Recognition of a response regulatory domain by a helical minibinder

The surface covered by the binder was made largely of loops, with neighboring strands and helices at its margins, and it offered a cluster of acidic side chains beside a stretch of hydrophobic ones. It belonged to a response regulatory domain-containing protein from an Omnitrophica bacterium. Nothing was tested at the bench: all structures and all changes in binding came from computation.

Target sequence: MAIQYPKKILIVDDEEDVLIPLGNILRRANYIVSTTTSGEEAIKLAKANHPDLVILDIVLPGLDGGSVADMLSNDPATAHTPILFLTGILSKEEELQSKKEGGKKSGKHFMMAKPVSAEDLQEMLRKIIP

Starting binder, 94 residues: SNNFITKEELFIAVRRKLRRALKNYPERLEEFLDMVDEIEKVSVNDEEKIEELVKKLQEMVEEMPKEVRRDLRRLVRIFARILKRVVKRERAAQ

Predicted complex (target, then binder):
Amino acid sequence: MAIQYPKKILIVDDEEDVLIPLGNILRRANYIVSTTTSGEEAIKLAKANHPDLVILDIVLPGLDGGSVADMLSNDPATAHTPILFLTGILSKEEELQSKKEGGKKSGKHFMMAKPVSAEDLQEMLRKIIP
Amino acid sequence: SNNFITKEELFIAVRRKLRRALKNYPERLEEFLDMVDEIEKVSVNDEEKIEELVKKLQEMVEEMPKEVRRDLRRLVRIFARILKRVVKRERAAQ
């Protein structure tokens, strides 16, 4: 008998007003959520907690998100963890463009604008972590 | 085969961070976005032009009011650092 454990998500963004609402959306969807504002701490948490997904802002102070993604990908302990880049709050025009494209894979990672609904976020996550 | 972010990903992220940082300065935001657009259009092989435009972007930050200047300095410094790595990687992939 296979038991499906809740998926673990680590969210990394230097702005608490992004972390709090996104974390709440994911917890209501029955994910286990950890958050941090630090790229350096994100690497420690990824190694300690073994998340099923890292949602990662690219532009972080200190250790930037590009460096975090590179380091996670090059460490065998975290190399298999998928990364979803979250790029901030959309203008209304950008939101309409993103919905037409349905989220986007770019290189070895995924990109999503800040979601406006739990359904859109869950759909993207089902593609990344079934 | 690339484990690092792409140019497209970087420029989307920077624009969003700028919109957030400059939400109360819409005319200045437009100027910053125009400069970011100019940087994005430059060939990855023209490092001198990219560095020139990044320097202009840094000068624009120093003209901003004190309350946003520190955050903008940090954003632009991070952008410049990542951009240098992205440009180098994209040139190597040609």
């Amino acid at each position: 008998m296979a038991i499906q454990y809740p998926k673990k998500i680590l969210i990394v963004d230097d702005e608490e007003d992004v972390l709090i609402p996104l974390g709440n959306i994911l917890r209501r969807a029955n994910y286990i959520v950890s958050t941090t504002t630090s790229g350096e701490e994100a690497i420690k948490l990824a190694k300690a907690n073994h998340p099923d997904l890292v949602i990662l802002d690219i532009v972080l102070p200190g250790l930037d998100g590009g460096s975090v993604a590179d380091m996670l990908s090059n460490d065998p302990a975290t190399a298999h963890t998928p990364i979803l880049f979250l790029t901030g709050i959309l203008s209304k025009e950008e939101e309409l463009q993103s919905k037409k494209e349905g989220g986007k894979k770019s290189g070895k990672h995924f990109m999503m604008a800040k979601p406006v609904s739990a359904e859109d976020l869950q759909e993207m996550l089902r593609k990344i972590i079934p | 085969s690339n484990n690092f972010i792409t140019k497209e990903e970087l420029f989307i992220a920077v624009r969003r961070k700028l919109r957030r940082a400059l939400k109360n300065y819409p005319e200045r935001l437009e100027e910053f976005l125009d400069m970011v657009d100019e940087i994005e259009k430059v060939s990855v092989n023209d490092e001198e032009k990219i560095e020139e435009l990044v320097k202009k972007l840094q000068e624009m930050v120093e003209e901003m009011p004190k309350e946003v200047r520190r955050d903008l300095r940090r954003l632009v410094r991070i952008f410049a650092r990542i951009l240098k790595r992205v440009v180098k990687r994209e040139r190597a992939a040609q």

The binder met this surface with its N-terminal loop and its first and fourth helices. Ile5 in the loop lay against the target's Ile58, Gly66 and Phe85. Lys17 in the first helix formed salt bridges with the acidic cluster of Asp13, Asp14, Glu15 and Asp57, while Arg81 and Arg85 in the fourth helix paired with the target's Asp64. Each mutant was made from, and compared with, the best design up to that point, here called the template. Substitutions always refer to the binder.

1. The mutant combining Arg19→Trp, Arg20→Ala, Arg74→Gln and Leu75→Ile looked, in prediction, like a worse binder than the template. In the first helix, Arg19 had formed a salt bridge with the target's Glu94, and Arg20 with Glu15 and Asp17. The two fourth-helix residues had only grazed the target. The mutant could not be placed reliably, so its contacts were unknown. Removing positive charge from opposite an acidic surface was a plausible cause, but no single substitution could be blamed.

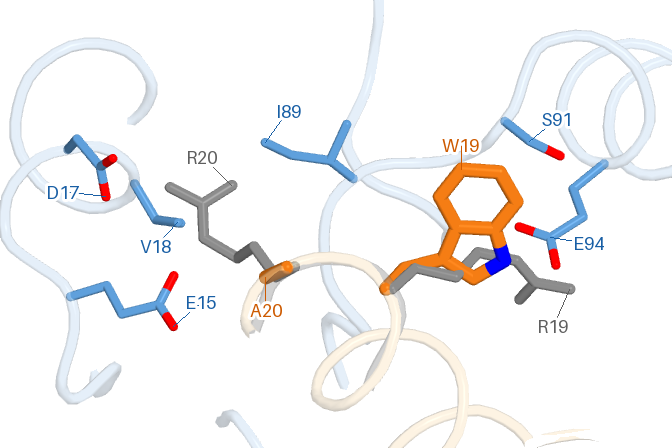
Arg20→Ala and Arg19→Trp, laid onto the template's pose near the target's Glu15, Asp17 and Glu94, with old side chains gray, new ones orange and target residues blue. These views use one predicted model apiece and draw its polar contacts as dashes; the text counts only contacts that most of the models share.

2. With Ile12→Met, the binder was expected to hold the target about as before. Methionine at this first-helix position rested against the target's Thr87 and Met111, just as isoleucine had, which suggested that a branched and a flexible hydrophobic chain served equally. Elsewhere, the binder's Arg89 gained a salt bridge with the target's Asp70. The template was kept.

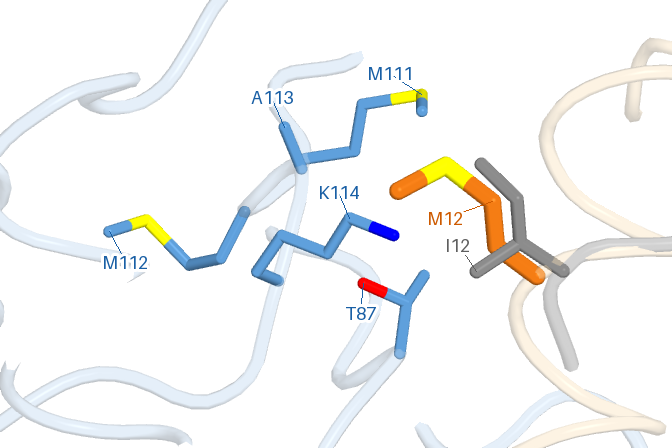
Ile12→Met beside the target's Thr87 and Met111.

3. Carrying Ala13→Leu, the binder was predicted to attach less firmly. Ala13, in the first helix, had pressed its methyl group against the target's Ile58, and no dependable complex emerged with leucine in its place. Leucine would suit an isoleucine partner chemically, so the difficulty was probably lack of room.

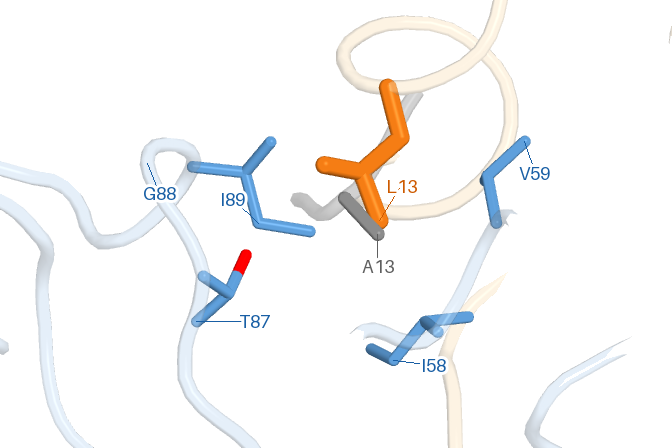
Ala13→Leu near the target's Ile58, Val59 and Thr87.

4. The Ala13→His mutant underperformed the template in the calculations. A polar ring replaced the methyl group that had touched the target's Ile58, and the binder's position again became uncertain. Since a polar and a nonpolar replacement had fared alike, size seemed the likelier explanation.

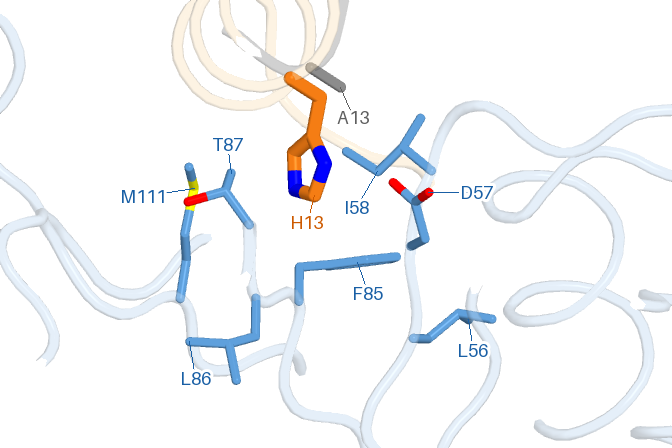
Ala13→His near the target's Asp57, Ile58 and Thr87.

5. For Ala13→Tyr, predicted binding went down. No trustworthy arrangement was found that could show where the ring lay. A residue facing the target's Ile58 at such close range presumably could not grow without pushing the first helix away. Alanine stayed in the template.

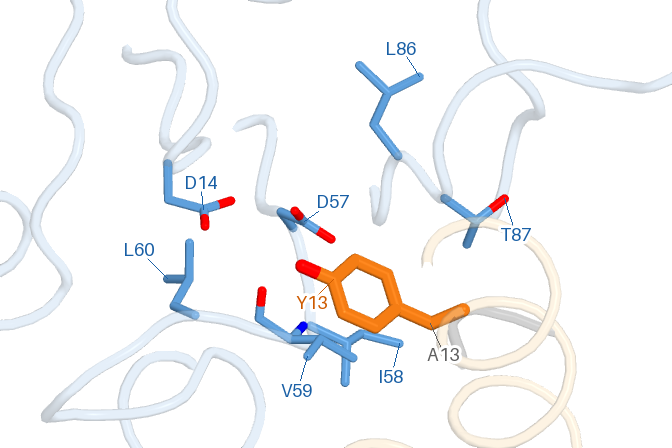
Ala13→Tyr, laid onto the template's pose near the target's Asp57, Ile58 and Val59.

6. The Ile78→Thr mutant was modelled as a better binder than the template. In the fourth helix, isoleucine had touched the target's Val59 and Pro61, whereas threonine kept only Val59. Farther away, the binder's Arg20 no longer sat close to the like charge of the target's Lys114. A smaller, partly polar side chain may have fitted this loop more comfortably, although the local contacts did not explain the gain. This mutant became the template.

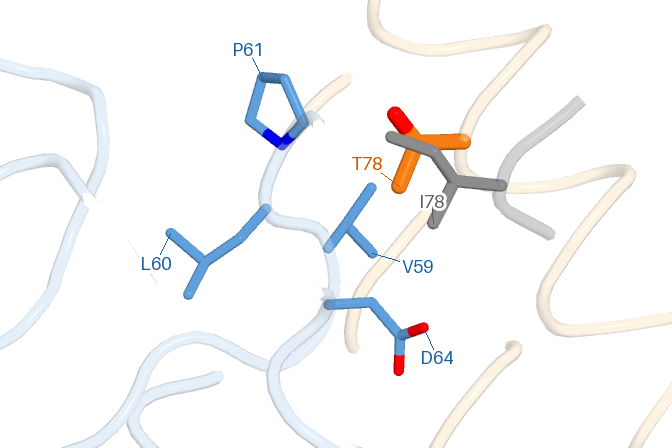
Ile78→Thr beside the target's Val59, Leu60 and Pro61.

7. With Glu9→Arg, the computed grip on the target was essentially unchanged. Glutamate, in the first helix, had hydrogen-bonded to the target's His109 and leaned on Met111. Arginine retained only Met111, the binder shifted, and its Asn3 lost a hydrogen bond to the target's Ser73. That the charge could be reversed without evident cost implied that the glutamate's polar contact contributed little. The substitution was not retained.

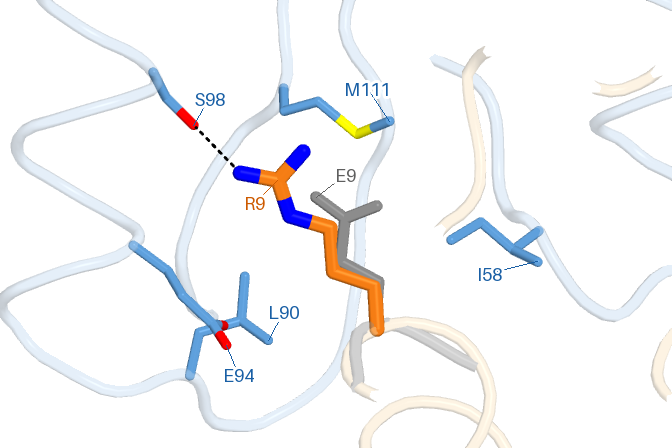
Glu9→Arg, with the old binder laid onto the new pose, near the target's Ile58, Glu94 and Met111.

8. Carrying Glu9→Asn, Ala13→Gln, Arg16→Trp and Lys17→Tyr, the binder was expected to attach far less firmly. All four lay in the first helix. In the template, both Arg16 and Lys17 formed salt bridges with the target's Asp13 and Asp57, and Lys17 also reached Asp14 and Glu15. Neutral aromatic rings could not supply that charge, and position 13 had been enlarged as well. Either might have explained why the mutant found no reliable seat, and the effects could not be separated.

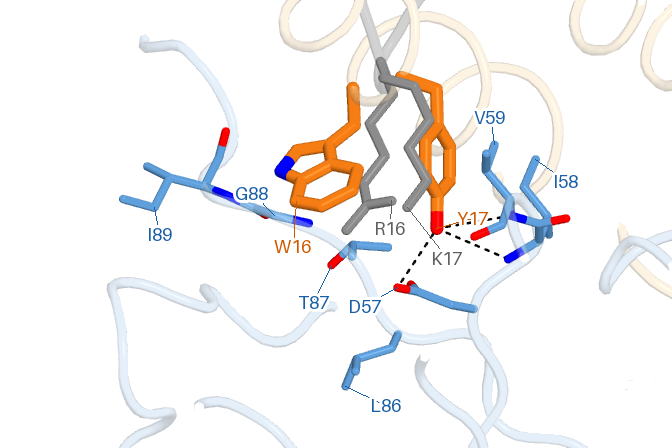
Lys17→Tyr and Arg16→Trp near the target's Asp57, Val59 and Thr87.

9. The Ala13→Val mutant fell far short of the template in predicted binding. Even this modest enlargement opposite the target's Ile58 left the complex ill defined. Valine branches close to the backbone and is less at home in a helix than alanine, which may have compounded the crowding inferred for the larger residues.

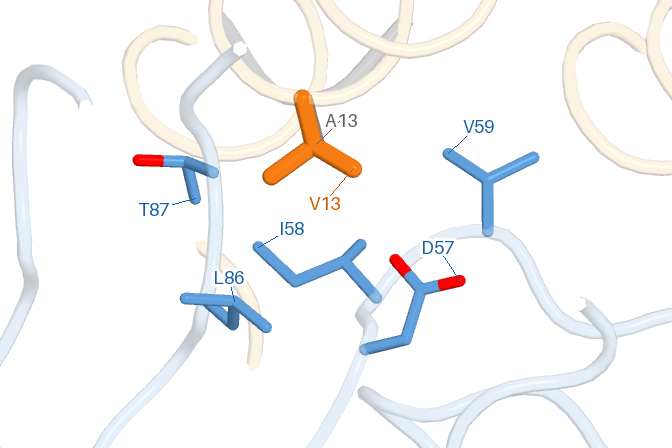
Ala13→Val, laid onto the template's pose near the target's Asp57, Ile58 and Thr87.

10. For Ser1→Glu, predicted binding stayed about level. The N-terminal serine had hydrogen-bonded to the target's Asp70, while glutamate merely brushed Asn74. A bond at a mobile chain end competes with water, and was probably worth little. The template remained as it was.

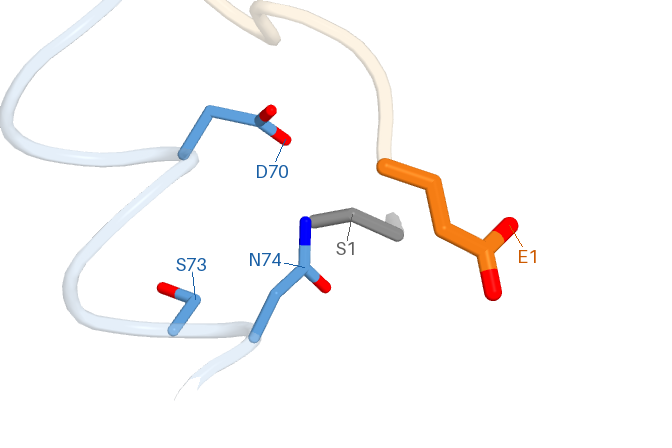
Ser1→Glu near the target's Asp70, Ser73 and Asn74.

11. The mutant bearing Phe4→Asn, Val14→Gly, Lys17→Arg and Arg19→Asp looked like a far worse binder in the model. Of these residues, only Lys17 had been firmly engaged, in the target's acidic cluster, and the mutant gave no credible complex for comparison. Arginine preserved the charge but may have fitted the cluster poorly. Glycine could also have loosened the first helix, and aspartate added negative charge near an acidic surface. None of these possibilities was isolated.

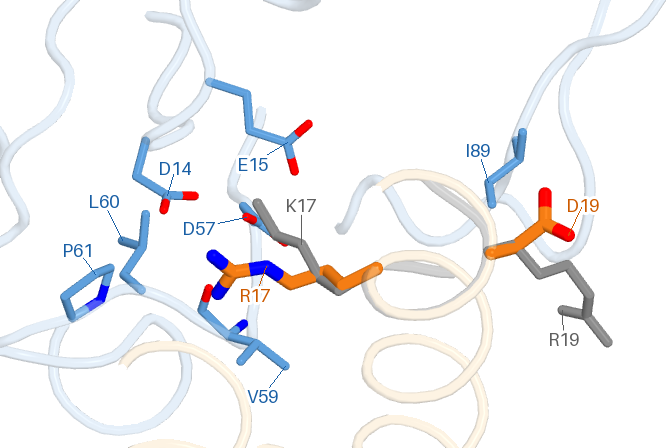
Lys17→Arg and Arg19→Asp, laid onto the template's pose near the target's Glu15, Asp57 and Ile89.

12. With Glu9→Met, the binder was predicted to bind much more avidly. Position 9 left the target's His109 and Met111 and settled against Ile58, Phe85 and Ala113. The binder shifted, bringing its Phe4 onto the target's Ala69 and Phe85, while its Arg16 gave up the salt bridges to Asp13 and Asp57. Methionine apparently reached a hydrophobic patch that neither glutamate nor arginine had used, and covering it seemed to outweigh the lost polar contacts. This mutant became the template.

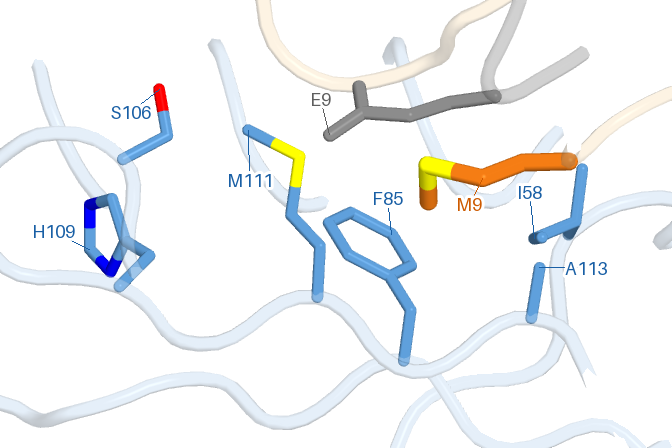
Glu9→Met among the target's Ile58, Phe85, His109 and Ala113.

13. Carrying Phe4→His, Ile5→Val, Phe11→Ala and Ile12→Met, the binder was computed to attach about as firmly as the template. In the N-terminal loop, His4 lost the phenylalanine's hold on the target's Ala69 and Phe85, and Val5 kept Ile58 and Phe85 but not Gly66. Position 11 made no lasting contact in either form, and position 12 moved from Ala113 to Thr87 and Ser91. As the binder shifted, its Arg16 formed salt bridges with the target's Asp13, Glu15 and Asp57, perhaps offsetting the lost packing. None of the four was carried forward.

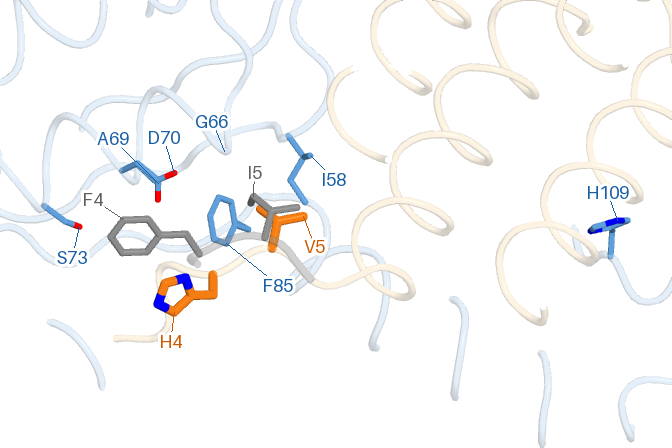
Ile5→Val and Phe4→His near the target's Ile58, Gly66, Ala69 and Phe85.

14. The Ile5→Leu mutant underperformed the template in predicted affinity. Isoleucine had spanned the target's Ile58, Gly66 and Phe85, but leucine reached only Ile58. Hydrogen bonds from the binder's Ser1 to Asp70 and from its Arg16 to the Thr87 backbone were also lost. The two side chains are isomers, so shape probably mattered, a view consistent with valine, branched like isoleucine, having kept the Phe85 contact.

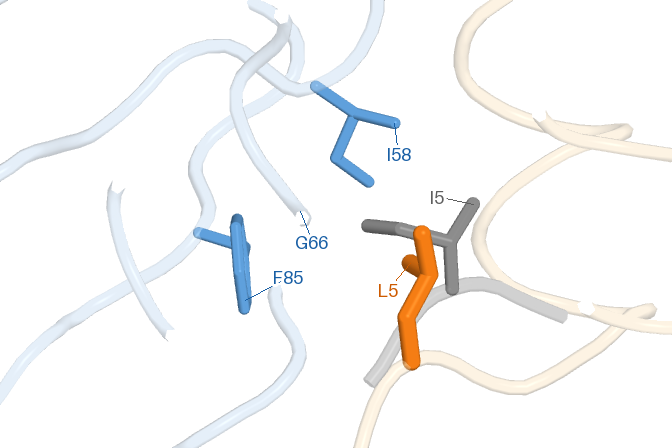
Ile5→Leu beside the target's Ile58, Gly66 and Phe85.

15. For Ile12→Met, Arg16→Met, Arg73→Gln and Arg81→Lys together, predicted binding went up. In the first helix, position 12 moved from the target's Ala113 to Met112 and Lys114. Met16 still lay on Thr87 but could not donate arginine's hydrogen bond to that residue's backbone, a role taken up by the binder's Arg20, which also gained contact with Val18. In the fourth helix, Lys81 preserved the bonds to the target's Asp64 and Gly62 backbone, position 73 stayed clear of the target, and Thr78 gained contact with Leu60. Better nonpolar packing may have been responsible, but the credit belonged to the set, particularly as Ile12→Met alone had been neutral in an earlier template. All four entered the template.

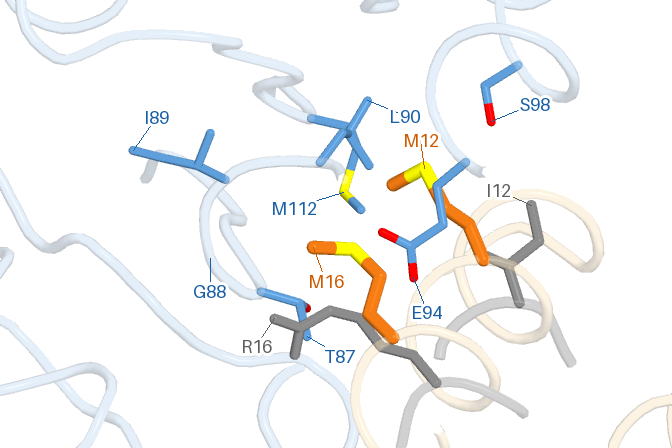
Arg16→Met and Ile12→Met near the target's Thr87, Gly88 and Met112.

16. The mutant with Phe4→Tyr, Lys17→Glu, Lys23→Arg and Leu75→Phe was modelled as a far worse binder than the template. Glu17 forfeited the lysine's salt bridges and placed a negative charge near the target's Asp57. Tyr4 left Ala69, Phe85 and Phe110 to form hydrogen bonds with Ser73 and Asn74. Position 23 remained out of contact, and position 75 still touched Val59. The binder shifted, and its Met9 and Ala13 both came away from the target's Ile58. Charge reversal was the most plausible cause, though it was not tested alone.

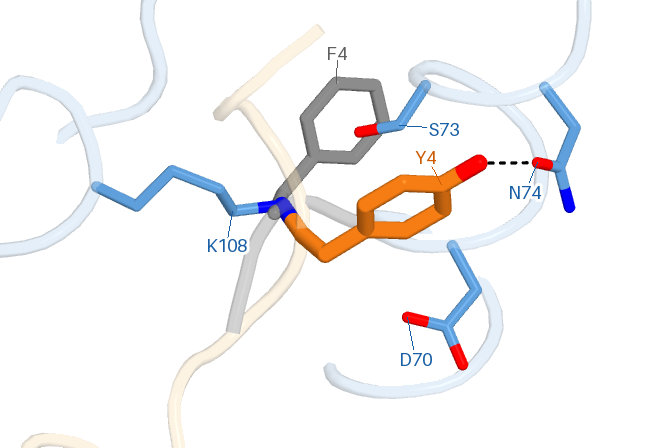
Phe4→Tyr, with the old binder laid onto the new pose, near the target's Asp70, Ser73 and Asn74.

17. With Ala13→Tyr, now in the current template, the binder was expected to bind far less avidly. Alanine had touched the target's Ile58 and Thr87. Tyrosine kept both and added contacts and hydrogen bonds with Asp57 and Val59. However, the binder was displaced: its Met9 lost Ile58, and its Lys17 lost the salt bridges to Asp13 and Asp14. The ring seemed to win its own contacts at the expense of more valuable ones nearby, and the template was kept.

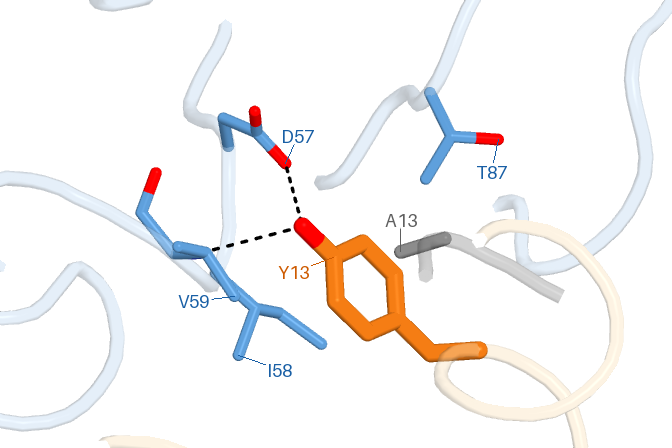
Ala13→Tyr among the target's Asp57, Ile58, Val59 and Thr87.

The best design overall was mutant 15, which carried Glu9→Met, Ile12→Met, Arg16→Met, Arg73→Gln, Ile78→Thr and Arg81→Lys. It was predicted to bind far better than the starting design, and its interface was modelled with confidence.

Final binder: SNNFITKEMLFMAVRMKLRRALKNYPERLEEFLDMVDEIEKVSVNDEEKIEELVKKLQEMVEEMPKEVRRDLQRLVRTFAKILKRVVKRERAAQ

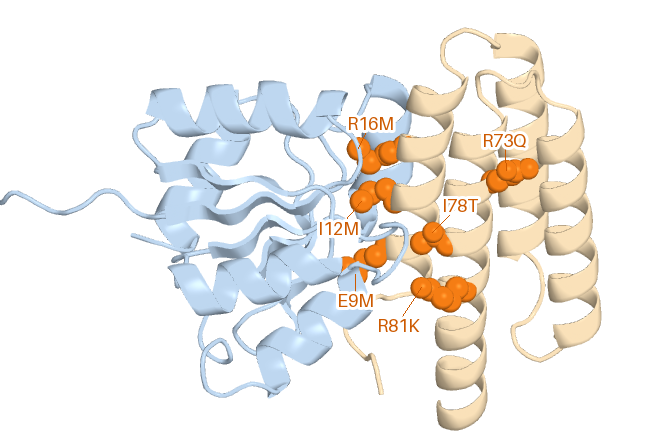
The final complex, with the target pale blue, the binder pale orange and the side chains that differ from the start as orange spheres.

The predictions favored a binder that covered the target's hydrophobic patch around Ile58 and Phe85 while answering the acidic groups beside it. On the patch, they preferred methionine to a charged residue at binder position 9, isoleucine to leucine at position 5, and alanine to every larger residue tried at position 13. Phe4 extended this cover, and Met12 and Met16 lay against the target's Met112 and Thr87, respectively, although the separate benefit of each was not established. In the fourth helix, threonine was preferred to isoleucine at position 78, over the loop from Val59 to Pro61. Positive side chains met the target's acids: Lys17 in the cluster of Asp13, Asp14, Glu15 and Asp57, Arg20 at Glu15, and Lys81 and Arg85 at Asp64. Every mutant that replaced Lys17 fared far worse in prediction, though always in company with other substitutions. The changes to avoid, on this evidence, were added bulk at position 13, altered branching at position 5 and, more tentatively, loss or reversal of the positive charge facing the acidic cluster.